Nanobody design against a PqqD family protein

The site on this PqqD family protein from Bacillota mixes hydrophobic side chains with amides and charged groups, spread over helices, strands and a loop. A binder has to cover the greasy parts without leaving the polar ones buried and unpaired.

Target sequence: MKYKLSSNLNISKTDDGGSIVLNSNDGQYYHLDQLTTNFLNLLIEGVSFEEFCKNISISYSVKLSQVMEDYKEILEKLQKLQILEVDK

Starting nanobody (VHH): DVQLQASGGGSVQAGGSLRLSCVASQNLDDLFALGWYRQVPGSQRERVALIVGDLIYYAGSVEGRFTISRDNAKNSIYLQMNNLKPEDSAVYYCRAMKSRGYWGQGTQVTVSS

Computed backbone of the complex, before any changes:
């Protein structure tokens, strides 16, 4: 599954490693923390959800199933907010 | 716009090493993603190495042999390529992500057996 940043968004890096995401159509914006920002950009760069979760599981010594559950919730939220789309 | 200037390619025998460099036109801390991709004729560009924040990812075919790194003072990213194999021959491109993706011009790596 490949993802892309929704069109009409502008994303800017903040000093804490997070981001500000602005929807240029309606002026809504969101501050994303560093973990969510890294996840977003890795998906856009074509790192799969499964590959990301495995890396996090190993890097932080957390069960893979727990990592997948947590980041699935984040992924669903980013899609609901129209920040990420599936790239067809 | 982010301008990227890649260099360091060349010809080397299998088992040899090369170090690629890429200079960015702005501070690396303003960029979300930094990476190296490669392309052989007739194929799509393939991701080789990627830095996002403090996370580093390698393609399985290069893991253990290649190292991506950065030098913020020089606005530069590097790819140290060790134990090179003929299948590593490609044009190597650096990439940076800001609000969109930007590519360097590429540098040729040729590995002879």
């Amino acid at each position: 599954m490949k993802y892309k940043l929704s069109s009409n968004l502008n994303i800017s890096k903040t000093d804490d490693g997070g981001s500000i995401v602005l929807n240029s159509n309606d002026g809504q914006y969101y501050h994303l923390d560093q973990l969510t920002t890294n996840f977003l950009n890795l998906l856009i760069e074509g790192v799969s959800f499964e590959e990301f979760c495995k890396n996090i599981s190993i890097s932080y010594s957390v069960k893979l199933s727990q990592v997948m559950e947590d980041y699935k919730e984040i992924l669903e939220k980013l899609q609901k907010l129209q920040i990420l789309e599936v790239d067809k | 716009d982010v301008q990227l200037q890649a260099s360091g390619g060349g010809s080397v025998q299998a088992g040899g090493s090369l170090r690629l460099s890429c200079v960015a036109s702005q501070n690396l801390d303003d960029l979300f993603a930094l990476g190296w991709y490669r392309q052989v004729p007739g194929s799509q560009r393939e991701r080789v190495a990627l830095i996002v924040g403090d996370l580093i990812y390698y393609a399985g075919s290069v893991e253990g042999r290649f190292t991506i790194s950065r030098d913020n003072a020089k606005n530069s990213i590097y790819l140290q390529m060790n134990n090179l194999k003929p299948e590593d021959s490609a044009v190597y491109y650096c990439r940076a992500m800001k609000s969109r993706g930007y590519w360097g011009q590429g540098t040729q790596v040729t590995v002879s057996s």

Numbering is sequential along each chain. Every structure and outcome here is computed, and none is measured in an assay.

At the start, the nanobody's CDR1 lies against the target strand around K13, with binder F32 reaching across to a helix. CDR2 covers target L42 and its neighbors, while binder Y37, R47 and R95 make polar contacts with target E45. Each step applies swaps to the working design, the best one so far.

Step 1. D30V+L50Y. D30 in CDR1 grazes target K13, and L50 in CDR2 rests against target E45. By the model's reckoning, the variant is a much weaker binder than the working design. It has no reliable pose. Tyrosine may be too large for the space beside target E45, though either swap could be responsible.

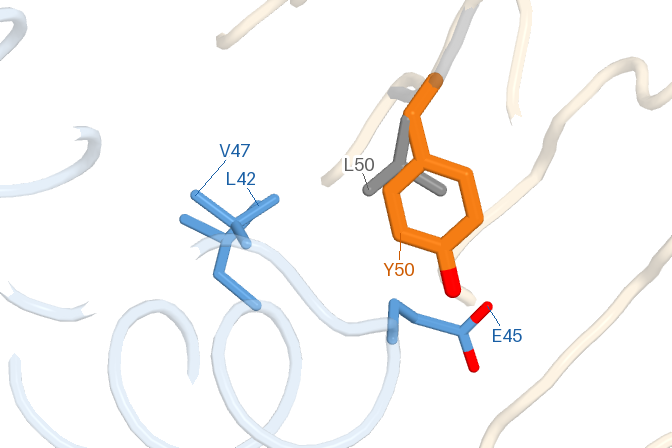
L50Y overlaid on the earlier pose near target L42, E45 and V47, with the old side chain gray, the new one orange and target residues blue. Dashes in these pictures mark polar contacts in a single prediction; the description keeps to bonds found in a majority of the models.

Step 2. L31R+S99T. L31 in CDR1 makes a backbone hydrogen bond to target K13, and S99 in CDR3 brushes target I11. The mutant should bind far less avidly than the working design. No dependable pose emerges. An arginine near the target lysine could be repelled, but that is only a guess.

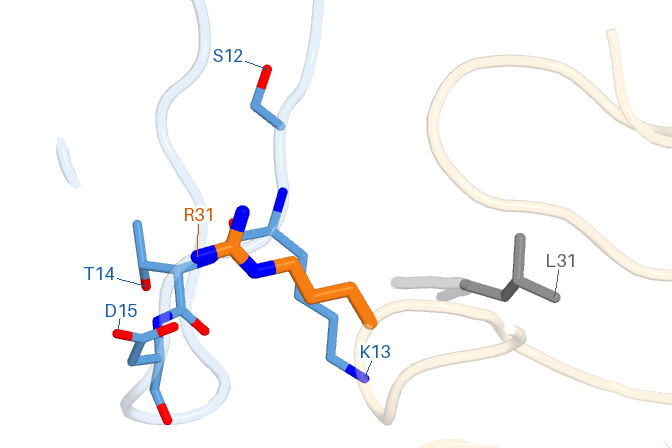
L31R overlaid on the earlier pose beside target S12, K13, T14 and D15.

Step 3. D30S+I56V. D30 only skims target K13, and binder I56 in CDR2 has no lasting contact. With these swaps, predicted binding is essentially unchanged, and the working design stays. S30 still skims target K13 and V56 just reaches target N55. Both positions seem peripheral enough to accept these smaller side chains.

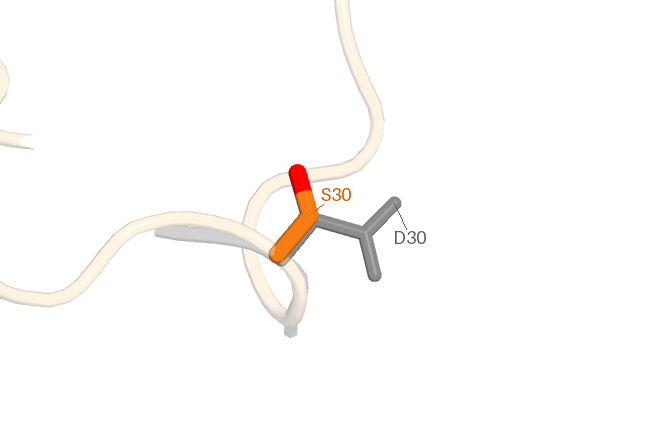
D30S, with no target residue close enough to be drawn.

Step 4. G53S+Y57S. In CDR2, G53 grazes target N38, while Y57 lies across target L42, V47, E51, F52 and N55. The model rates this variant a weaker binder than the working design. S53 hydrogen-bonds to target Q34, S57 bonds to target E51, and binder L55 settles on target L42. Binder R47 loses its bond to the target E45 backbone. The new bonds probably cannot repay the loss of the ring's broad packing.

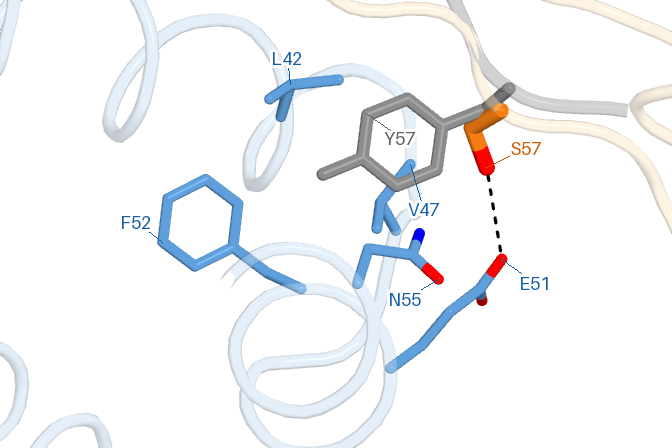
Y57S among target L42, V47, E51, F52 and N55.

Step 5. F32L+K98Y. F32 touches target I11, S12, K13, S19, T37 and N41, and K98 in CDR3 brushes target I11. The mutant should bind much less avidly than the working design. L32 keeps only target I11 and K13, Y98 adds little, and binder A33 leaves target E45. Leucine appears too small to span strand and helix as phenylalanine does.

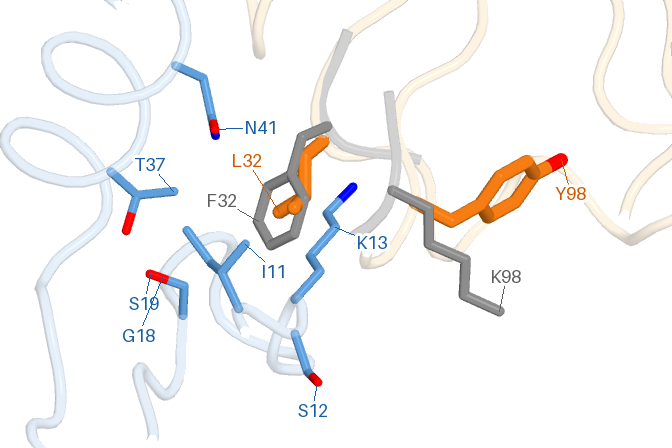
F32L+K98Y with target I11, S12, K13, S19, T37 and N41.

Step 6. D29A+D54L. D29 in CDR1 has a backbone hydrogen bond to target K13, and D54 in CDR2 makes no consistent contact. When these swaps are introduced, predicted binding is greatly weakened. A29 keeps the bond and L54 stays clear of the target, so the contacts do not explain the drop.

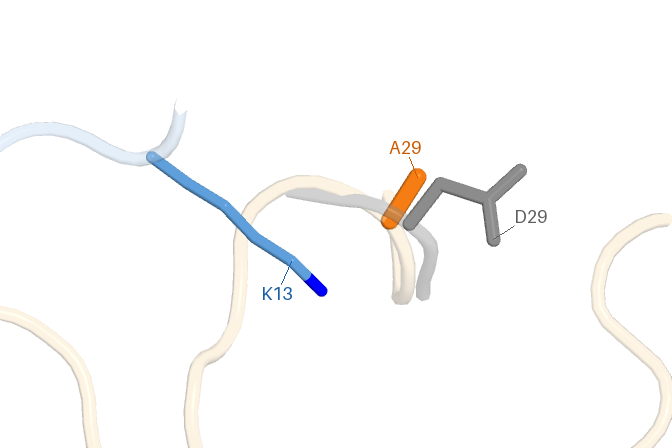
D29A beside target K13.

Step 7. G53L+I56Y. G53 lies just within reach of target N38, and binder I56 has no regular partner. By the model's reckoning, the variant is a far weaker binder than the working design. Its placement is uncertain. Leucine may sit poorly against the amides of target Q34 and N38, although the tyrosine could also contribute.

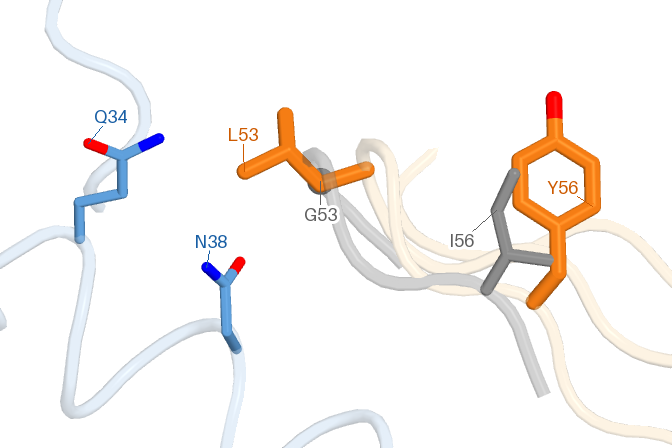
G53L+I56Y with target Q34 and N38.

Step 8. I56Q+Y57I. Binder I56 is free of lasting contacts, while Y57 covers the patch around target L42 and V47. The mutant should bind less avidly than the working design. I57 holds target L42, V47 and N55 but loses E51 and F52. Q56 grazes target N55, and binder L55 meets target I56. Isoleucine probably covers too little of the patch.

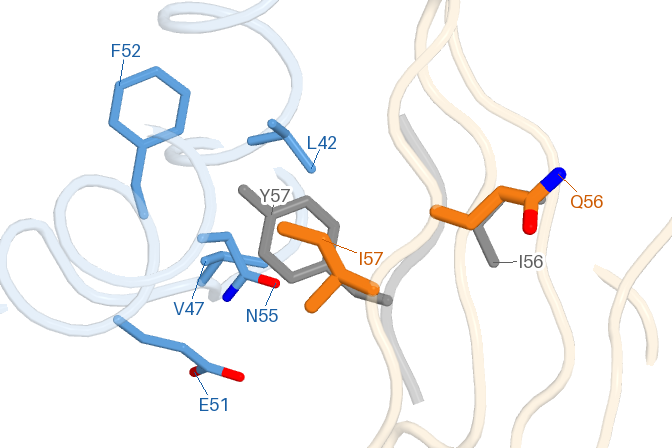
I56Q+Y57I with target L42, V47, E51, F52 and N55.

Step 9. L31D+L50W. L31 bonds to target K13 through the backbone, and L50 leans on target E45. With these swaps, predicted binding is sharply weakened. No trustworthy pose is found. A large ring at position 50 may again crowd the interface. Alternatively, since both charges fare badly at position 31, CDR1 may need a hydrophobic residue there.

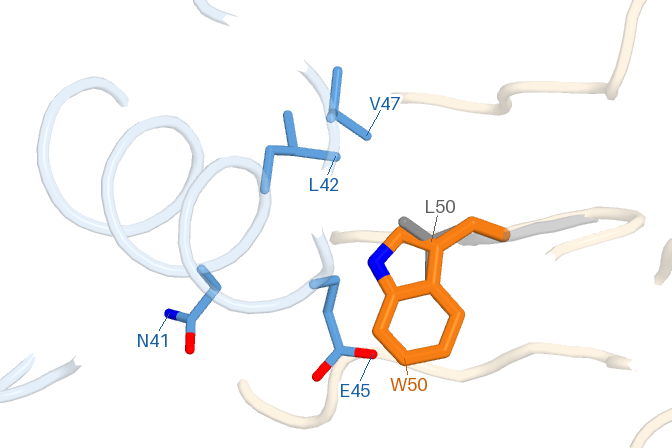
L50W overlaid on the earlier pose near target N41, L42, E45 and V47.

Step 10. L50M+Y57F. L50 sits against target E45, and Y57 spans target L42, V47, E51, F52 and N55. The model makes this variant a much weaker binder than the working design. Both new residues keep those partners, while binder L55 gains target I56 and binder A33 loses target E45. These small shifts do not account for the drop, though leucine's shape or tyrosine's hydroxyl may matter.

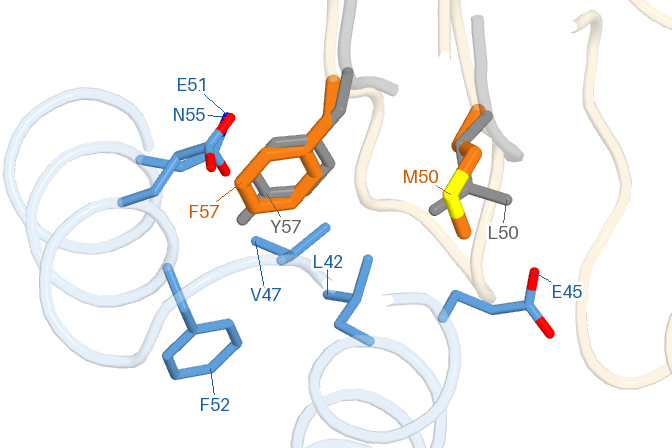
L50M+Y57F with target L42, E45, V47, E51, F52 and N55.

Step 11. V52T+Y57R. V52 in CDR2 rests on target N38 and L42, and Y57 shares target L42. The mutant should bind far less avidly than the working design. The model cannot place it reliably. Both swaps put polar groups over target L42, which plausibly spoils a hydrophobic contact.

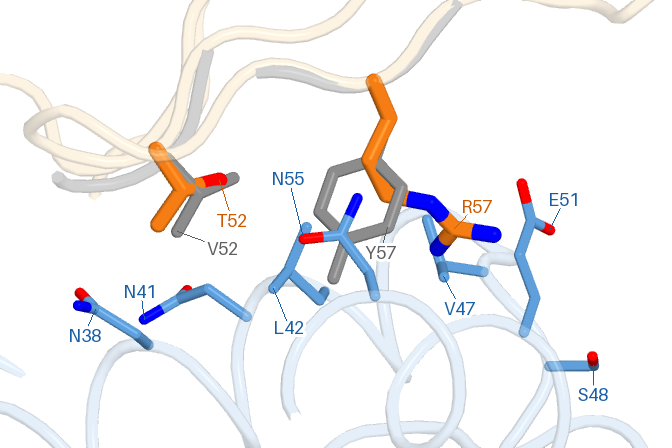
V52T+Y57R overlaid on the earlier pose near target N38, L42, V47, E51 and N55.

Step 12. I56Q+S99L. Binder I56 has no stable contact, and S99 lightly touches target I11. When these swaps are made, predicted binding is greatly weakened. L99 now packs against target I11 and Q56 remains unengaged. The contacts offer no explanation, but added packing alone is no assurance of a better design.

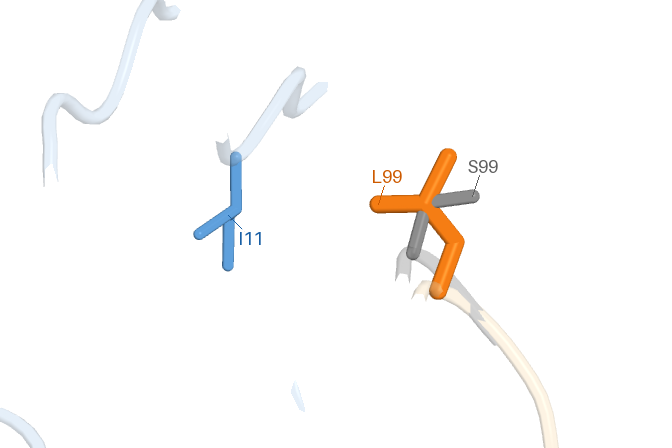
S99L beside target I11.

Step 13. M97R+K98L. In CDR3, M97 grazes target N41, I44 and E45, and K98 grazes target I11. By the model's reckoning, the variant is a stronger binder, and it becomes the working design. R97 forms a salt bridge with target E45, hydrogen-bonds to target N41 and packs against target N41 and I44. L98 remains marginal, but binder S99 gains a bond to the target I11 backbone. Arginine's long stem and charged tip seem suited to this mixed surface, although the two swaps are not tested apart.

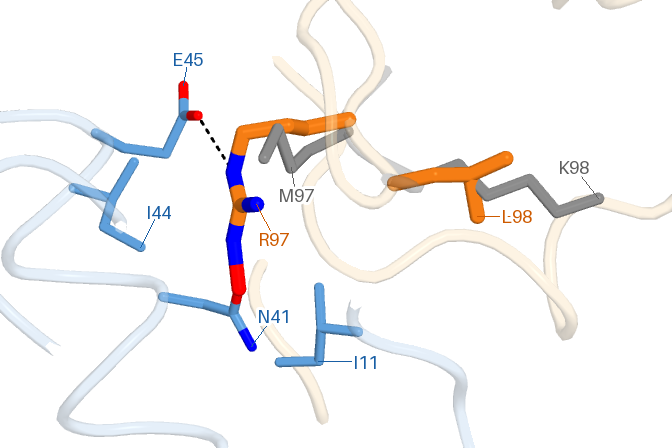
M97R+K98L with target I11, N41, I44 and E45.

Step 14. G53D+L55Y. G53 brushes target N38, and L55 in CDR2 makes faint contact with target N38, L42 and F52. The mutant should bind more avidly than the working design, which it replaces. D53 hydrogen-bonds to target Q34 and N38, while Y55 lies on target N38, L42, N55 and I56. Binder Y37 loses its bonds to target E45, and binder R47 its bond to the target G46 backbone. A carboxylate paired with amides and a ring covering more helix together appear to outweigh those losses.

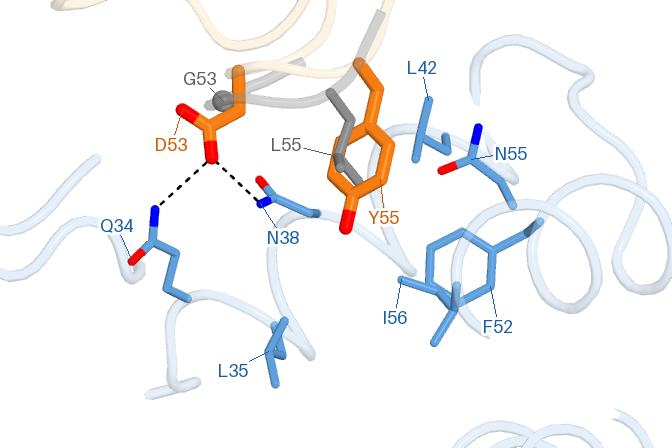
G53D+L55Y with target Q34, N38, L42, F52, N55 and I56.

Step 15. D30Y+R97T. D30 skims target K13, while R97 engages target N41, I44 and E45. With these swaps, predicted binding is weakened relative to the working design. Y30 stays peripheral, and T97 hardly reaches target N41 and E45. Binder Y37 and R47 regain bonds and binder V52 returns to target N38, but Y55 loses target N55. The missing salt bridge and hydrogen bond at position 97 are the likeliest cause.

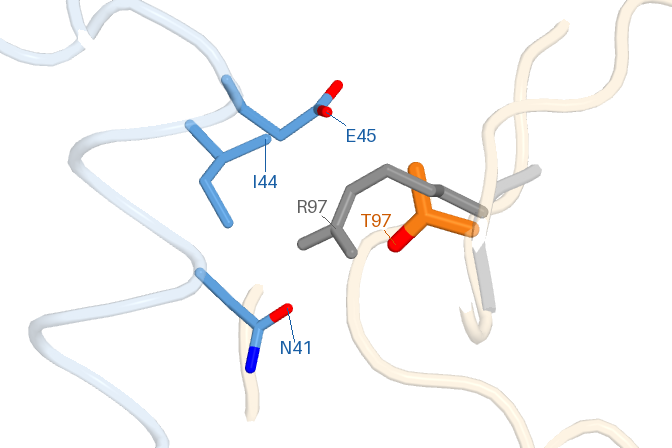
R97T beside target N41, I44 and E45.

Step 16. L31F+Y55R. L31 makes its backbone bond to target K13, and Y55 covers target N38, L42, N55 and I56. The model rates the variant a weaker binder than the working design. F31 keeps the bond, while R55 trades the ring's packing for a hydrogen bond to target Y60. Binder D53 stops packing on target N38, though binder Y37 and R47 recover bonds. Lost coverage of the helices probably dominates.

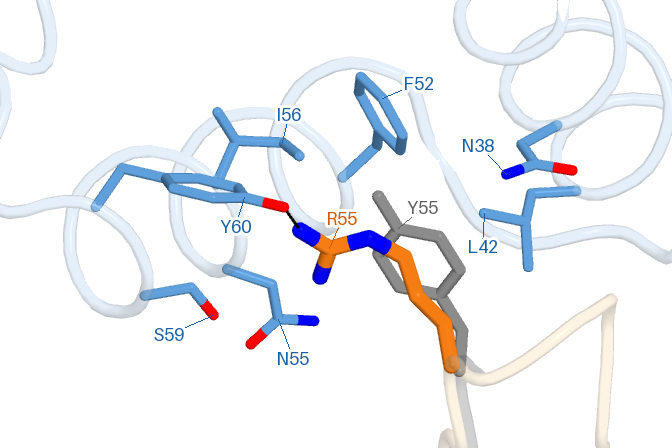
Y55R with target N38, L42, F52, N55, I56 and Y60.

The best design is that of step 14, carrying G53D+L55Y+M97R+K98L. It is predicted to bind far better than the start, with a confidently modelled interface.

Final sequence: DVQLQASGGGSVQAGGSLRLSCVASQNLDDLFALGWYRQVPGSQRERVALIVDDYIYYAGSVEGRFTISRDNAKNSIYLQMNNLKPEDSAVYYCRARLSRGYWGQGTQVTVSS

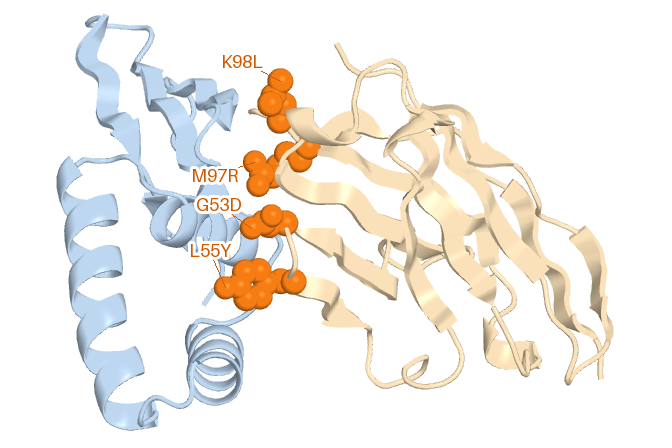
The final complex, with the target pale blue, the binder pale orange and the changed side chains as orange spheres.

The predictions favor a binder with broad aromatic coverage and well-paired polar groups, though swaps tested in pairs leave individual roles inferred. Binder F32 bridges the target's strand and helix, while V52, Y55 and Y57 cover the patch around target L42. Target E45 favors arginine partners at binder positions 95 and 97, with L50 alongside. The amides of target Q34 and N38 suit an aspartate at binder position 53. Binder D29 and L31 hold target K13 through backbone bonds, and binder S99 bonds to the target I11 backbone.

The same predictions argue against shrinking or replacing the binder's rings at 32, 55 and 57, enlarging L50, charging position 31 or putting leucine at 53. Even near-matches such as L50M+Y57F can carry a large predicted cost, and a new hydrogen bond is unlikely to make up for lost aromatic packing.